Side-chain changes in a minibinder against a universal stress protein

An exposed β-strand edge poses a mixed chemical problem: its backbone needs hydrogen-bond partners, while the side chains around it need compatible neighbors. On this target, a universal stress protein, those side chains included leucines and valines bordered by acidic and basic residues. All structures and binding outcomes described here were computed, not measured.

Target sequence: MAVVVGFIPTPVGFDALDTARAQAESRGGPLIVLNVVHSNDEDDPRHASDGDLDAAADRLRGSAVRVDIRQETSDEDISDVLLDTVEKEKAELLVIGLRRERDVARHLLGITPQKLLLSAPCDVLVV

Starting binder sequence: GYIVNILKIPTNKGIVVFIVLEVIRGDKRETLFKKFTKEKAEEVKKQLLDMIKKKGEYTEEELKKKLLDIVLNN

Predicted complex (target, then binder):
Amino acid sequence: MAVVVGFIPTPVGFDALDTARAQAESRGGPLIVLNVVHSNDEDDPRHASDGDLDAAADRLRGSAVRVDIRQETSDEDISDVLLDTVEKEKAELLVIGLRRERDVARHLLGITPQKLLLSAPCDVLVV
Amino acid sequence: GYIVNILKIPTNKGIVVFIVLEVIRGDKRETLFKKFTKEKAEEVKKQLLDMIKKKGEYTEEELKKKLLDIVLNN
Repeated sequence: MAVVVGFIPTPVGFDALDTARAQAESRGGPLIVLNVVHSNDEDDPRHASDGDLDAAADRLRGSAVRVDIRQETSDEDISDVLLDTVEKEKAELLVIGLRRERDVARHLLGITPQKLLLSAPCDVLVV
Repeated sequence: GYIVNILKIPTNKGIVVFIVLEVIRGDKRETLFKKFTKEKAEEVKKQLLDMIKKKGEYTEEELKKKLLDIVLNN
């Protein structure tokens, strides 16, 4: 069963990759790494550069499961893009990184955590 | 350390109940949210607390895996 992780290029974002990989490996499913960006906000710290995506791939090198790294440009709320991916991949776990004290957490979610918890058709693991 | 809570969120379609399992190590925290019925959540919480009492019998990684298994396999 698949695991989806919402990725941002921050320390907590990279920590979330490690956690999500461990979960995917224990479940035997693919790991889907999704970075969501808005088309008109190229300076958004949530926006992974090509270098950031390469770093994510390097971090996940040698994973025991298939790893798909995706960047999606969307006008939709980030939570909706994550939830759509969870639905399409039939993921059993959604992993997200949340900086408990700062703006990065608000930017990653772009949402209230409650919306994700209530709407997700799967378990949610916050890093 | 470990924290186990039951979170209840009222909605227009009723109350949604979660087990919340937090794993805290230094400045890192991982929080698992899983939906249950109210009755099952109480049962799962008891199982988690009973397992935490056995923490001296396991490494931290072993205990984390056992706690996650309790939540995920219920």

The 74-residue binder paired its third strand with target Val124 and Val126. Each variant was made from the parent sequence, meaning the best design up to that point. All changes were in the binder.

Val16Phe/Glu30Phe replaced a second-strand valine touching target Leu118 and a third-strand glutamate hydrogen-bonded to target Thr19. The predicted interface was far weaker. Phe16 still met Leu118, while Phe30 left Thr19 for target Leu125 and Val127. The lost hydrogen bond or the added bulk could have been responsible.

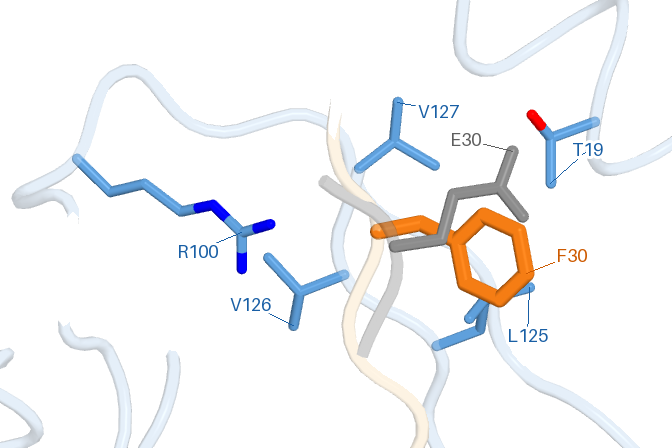
Glu30Phe is shown with the old side chain in gray, the new one in orange, and target residues including Thr19, Leu125 and Val127 in blue. These views use one predicted model apiece and draw its polar contacts as dashes; the description keeps to bonds found in a majority of the models.

Ile9Leu/Leu72Arg altered a first-strand contact with target Gln114 and Leu118, and a second-helix leucine that only grazed target Gln23, Arg27 and Asp123. The computed effect on binding was favorable, and both changes were carried forward. Leu9 kept the same partners. Arg72 formed a salt bridge with target Glu92, which plausibly outweighed both its contact with the like-charged Arg27 and the loss of a salt bridge from binder Lys34 to Asp123.

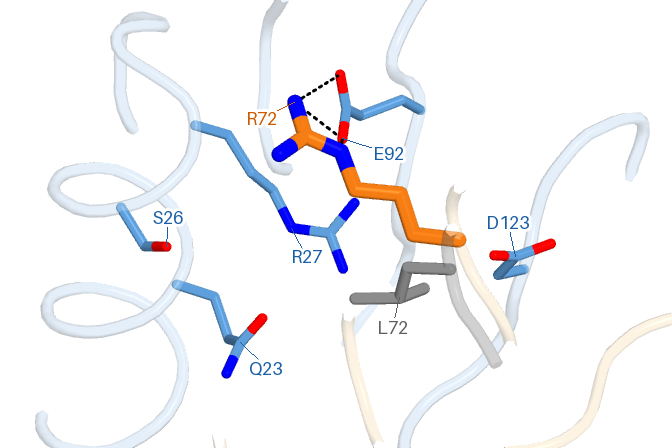
Leu72Arg is shown with target Gln23, Arg27, Glu92 and Asp123.

Thr11Met/Phe33Val changed a loop residue touching target Leu118 and a third-strand residue that lay against target Leu117 and Val126 while pairing with the Val124 backbone. The changes likely disfavored complex formation strongly. The variant could not be placed reliably on the target. Valine may have been too small to replace the ring, although the methionine could also have contributed.

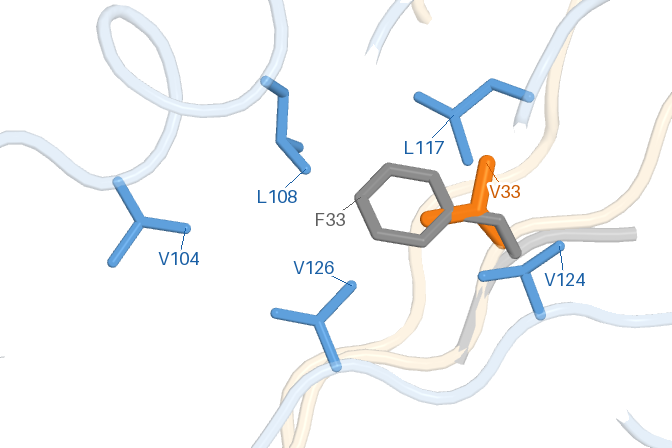
Phe33Val is shown with target Leu117, Val124 and Val126.

Arg29Val/Phe33Glu replaced the same phenylalanine and a third-strand arginine that touched target Arg100 and made a backbone hydrogen bond to it. The variant was predicted to bind far worse. No dependable binding geometry emerged, but burying a carboxylate among nonpolar side chains would be expected to carry a high cost.

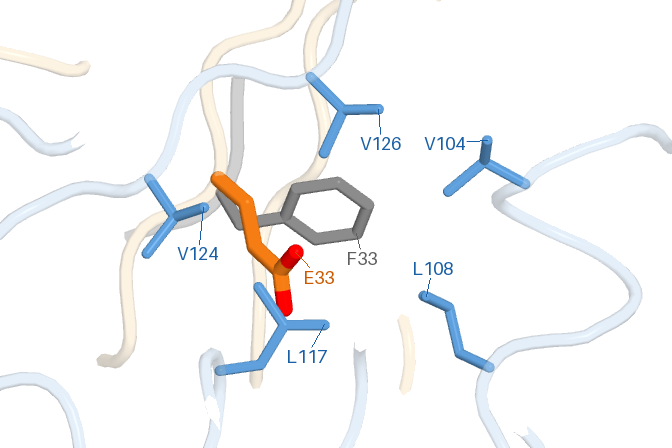
Phe33Glu, laid onto the earlier design's pose, is shown with target Leu117, Val124 and Val126.

Leu32Lys/Lys35Ile altered two third-strand residues: Leu32 rested on target Leu125, and Lys35 touched target Leu118 and hydrogen-bonded to the backbones of Leu118 and Ala120. Versus the parent sequence, this was a much weaker predicted binder. Its position on the target was uncertain. Either change could have hurt, since one put charge at a nonpolar contact and the other removed a hydrogen-bond donor.

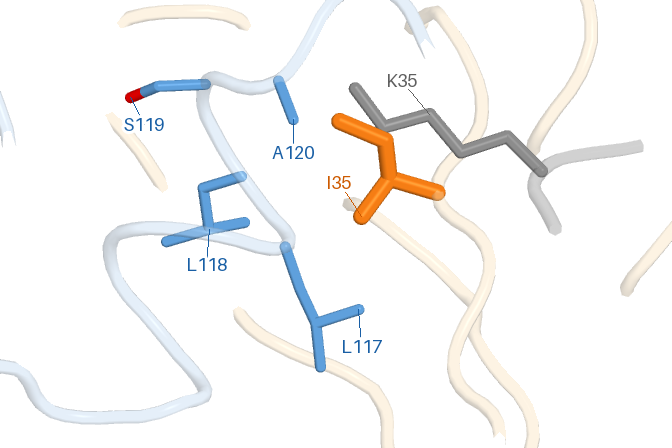
Lys35Ile is shown with target Leu117, Leu118, Ser119 and Ala120.

Phe18Ile/Phe33Tyr changed both rings that touched target Leu117, with Phe18, on the second strand, also reaching target Leu118. The modelled interface bound worse. Ile18 kept only Leu117, while Tyr33 added contacts with target Val104 and Val124. Binder Leu9 lost target Gln114, and binder Lys35 traded packing against Leu118 for a hydrogen bond to the Leu117 backbone. Poorer coverage of Leu118 or a hydroxyl in nonpolar surroundings may explain the decline.

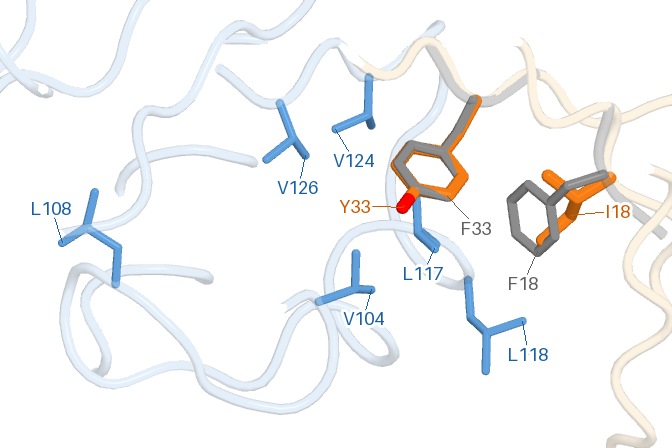
Phe18Ile/Phe33Tyr is shown with target Val104, Leu117, Leu118 and Val126.

Phe33Tyr/Arg72Lys combined the same change beside target Leu117 and Val126 with replacement of the arginine bridged to target Glu92. The predicted effect was unfavorable. Tyr33 kept its partners and reached target Leu109, whereas Lys72 lost the salt bridge but stayed beside target Arg27. Positive charge alone may have been insufficient at position 72, though the tyrosine was also a possible cause.

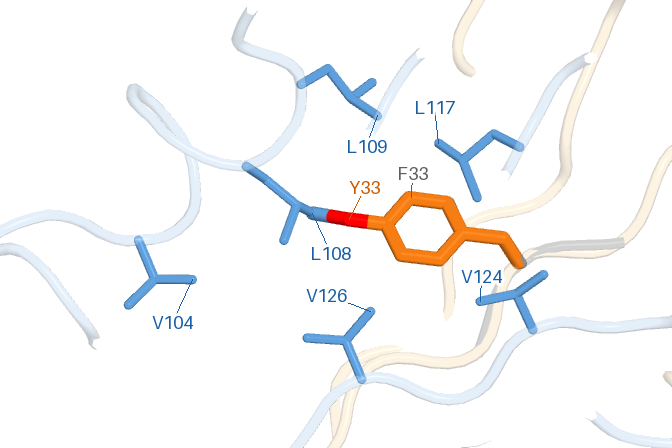
Phe33Tyr is shown with target Leu109, Leu117, Val124 and Val126.

Glu22Asp/Lys34His changed a second-strand residue with no persistent target contact and the third-strand lysine lying against target Asp123. The pair was predicted to disfavor complex formation strongly. His34 hydrogen-bonded to Asp123, binder Leu32 also reached that aspartate, and binder Lys35 bonded to the target Leu117 backbone. These gains did not explain the result, which may have reflected the loss of positive charge near Asp123.

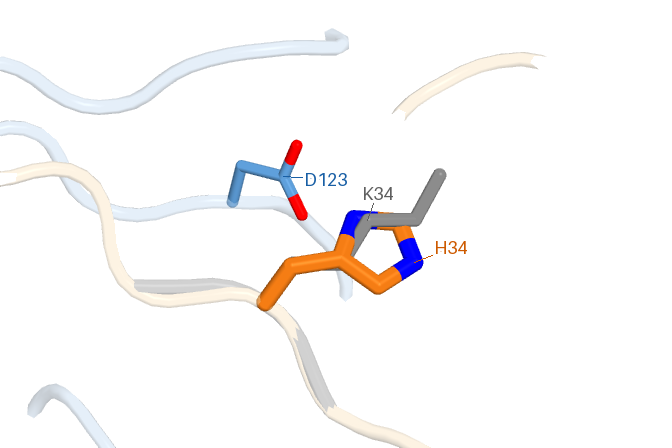
Lys34His is shown with target Asp123.

Leu7Gly/Thr31Gly removed the side chains of a first-strand leucine without lasting target contact and a threonine whose backbone paired with target Val126. The variant was expected to bind far worse. No reliable complex was obtained. Glycine can make the same backbone bonds, but its flexibility may have destabilized the sheet that presented them.

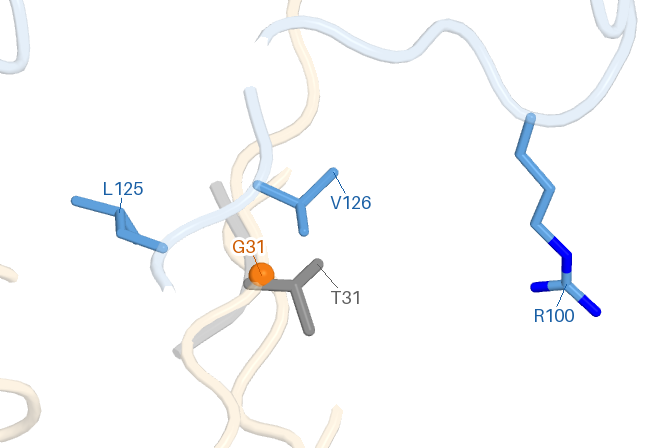
Thr31Gly is shown with target Arg100, Leu125 and Val126.

Leu9Ile restored the starting residue at the contact with target Gln114 and Leu118. The variant was modelled as about as good a binder as the parent sequence, which kept Leu9. Both isomers touched the same residues, suggesting that the earlier gain from Ile9Leu/Leu72Arg came mainly from Arg72.

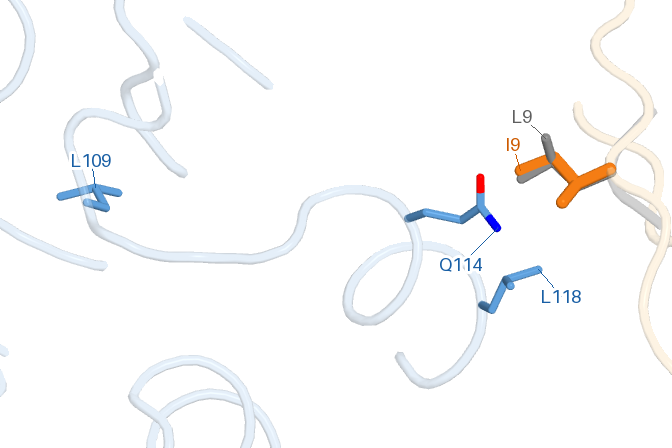
Leu9Ile is shown with target Leu109, Gln114 and Leu118.

Phe18Tyr/Arg29Pro changed the ring over target Leu117 and Leu118 and the arginine bonded to target Arg100. The computed interface was weaker. Tyr18 hydrogen-bonded to the Leu117 backbone but lost Leu118, and Pro29 left Arg100 and only brushed target Val126 and Val127. Binder Lys28 gained target Asp15, while binder Leu9 lost target Gln114. Proline, which lacks an amide hydrogen and suits strands poorly, was one plausible cause, and reduced coverage of Leu118 was another.

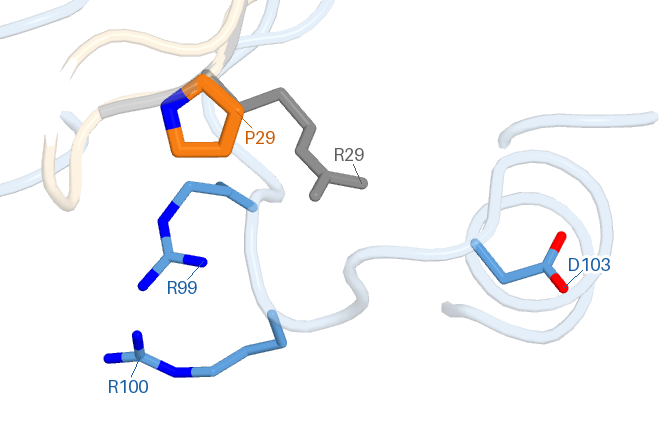
Arg29Pro is shown with target Arg99, Arg100 and Asp103.

Lys35Trp/Arg72Asp replaced the hydrogen-bond donor to target Leu118 and Ala120 and the salt-bridge partner of target Glu92. The predicted effect was strongly unfavorable. Trp35 made no sustained contact, and Asp72 sat near the like-charged target Asp123. Binder Lys34 regained its salt bridge to Asp123, apparently too little to offset the lost polar contacts and added repulsion.

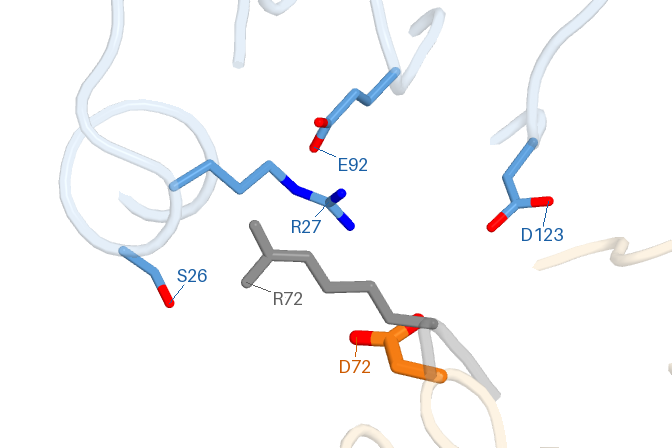
Arg72Asp is shown with target Arg27, Glu92 and Asp123.

Phe18Ala/Glu30Gln removed the ring covering target Leu117 and Leu118 and neutralized the glutamate that touched and hydrogen-bonded to target Thr19. The changes likely disfavored complex formation. Gln30 kept the hydrogen bond but not the packing, Ala18 reached only Leu117, and binder Lys35 shifted its packing from Leu118 to Leu117. As with the other replacements of Phe18, uncovering Leu118 was a plausible cost.

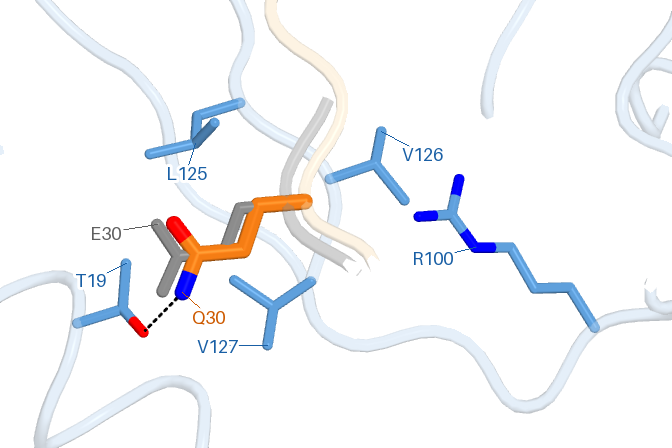
Glu30Gln is shown with target Thr19, Leu125 and Val127.

Arg29Tyr/Lys38Leu changed the arginine against target Arg100 and a first-helix lysine with no regular target contact. The variant was predicted to bind better and became the parent sequence. Tyr29 lay against Arg100, although the backbone hydrogen bond was absent in this model. Leu38 made no steady contact, and binder Lys35 gained a bond to the target Leu117 backbone. Relief of repulsion between two arginines may have helped, but an indirect effect of Leu38 could not be excluded.

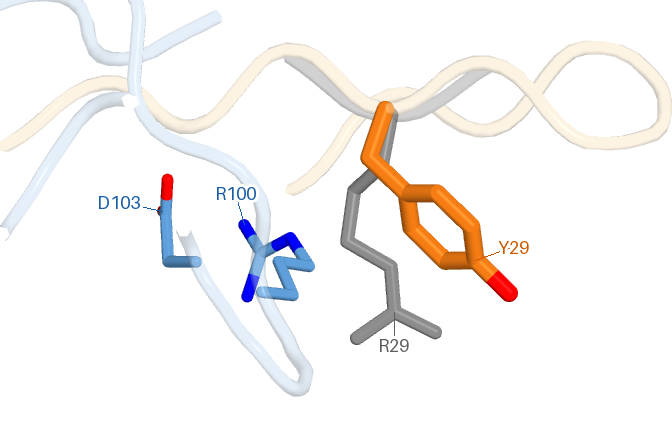
Arg29Tyr is shown with target Arg100 and Asp103.

Leu68Phe enlarged a second-helix residue that scarcely reached target Gln23. Versus the parent sequence, the variant was the stronger predicted binder, and the change was kept. Phe68 lay against both Gln23 and target Leu125, so the larger ring probably filled space beside the paired strands that leucine had left open.

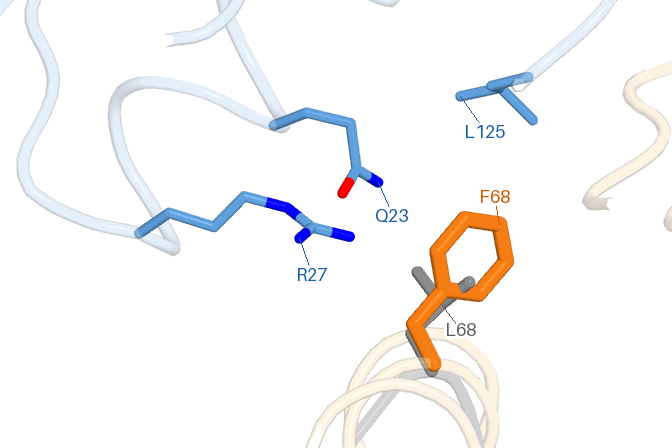
Leu68Phe is shown with target Gln23, Arg27 and Leu125.

Lys34Asp reversed the charge of the residue touching target Asp123. The modelled interface bound far worse. Asp34 remained against Asp123, placing two carboxylates together. Repulsion and the loss of a complementary charge were the likely reasons, the latter being consistent with the His34 variant.

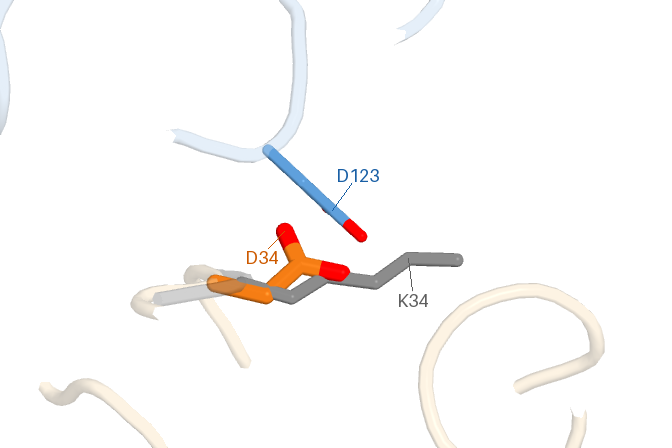
Lys34Asp is shown with target Asp123.

The best design carried Ile9Leu/Arg29Tyr/Lys38Leu/Leu68Phe/Leu72Arg. It was predicted to bind far better than the start, and its interface was modelled with confidence.

Final binder sequence: GYIVNILKLPTNKGIVVFIVLEVIRGDKYETLFKKFTLEKAEEVKKQLLDMIKKKGEYTEEELKKKLFDIVRNN

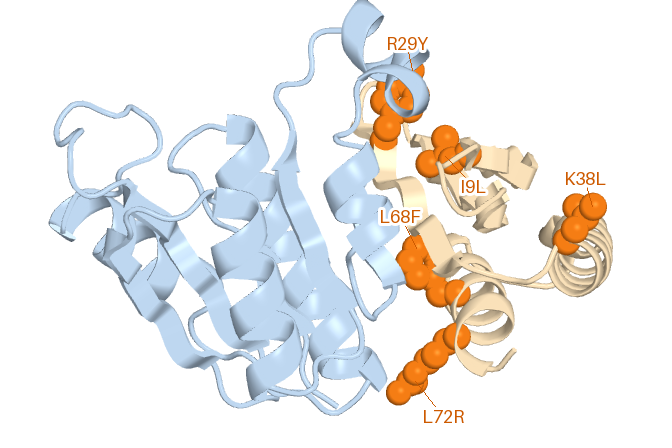
The final complex is shown with the target in pale blue, the binder in pale orange, and side chains that differ from the start as orange spheres.

The predictions favored a binder whose Thr31 and Phe33 backbones paired with target Val126 and Val124, flanked by nonpolar side chains. Binder Phe18 and Phe33 covered target Leu117, while Phe18, Val16, Thr11 and either leucine or isoleucine at position 9 surrounded target Leu118. Binder Leu32 and Phe68 covered target Leu125. At the rim, the preferred binder residues were Tyr29 against target Arg100, Glu30 bonded to target Thr19, a positive Lys34 beside target Asp123, Lys35 donating hydrogen bonds to the target backbone, and Arg72 reaching target Glu92.

The clearest feature to avoid was negative charge at binder position 34. The predictions also disfavored variants with smaller or more polar residues at 18 and 33, glycine or proline in the pairing strand, lysine at 32, nonpolar residues at 35, or aspartate at 72, although each of these was tested only alongside another change.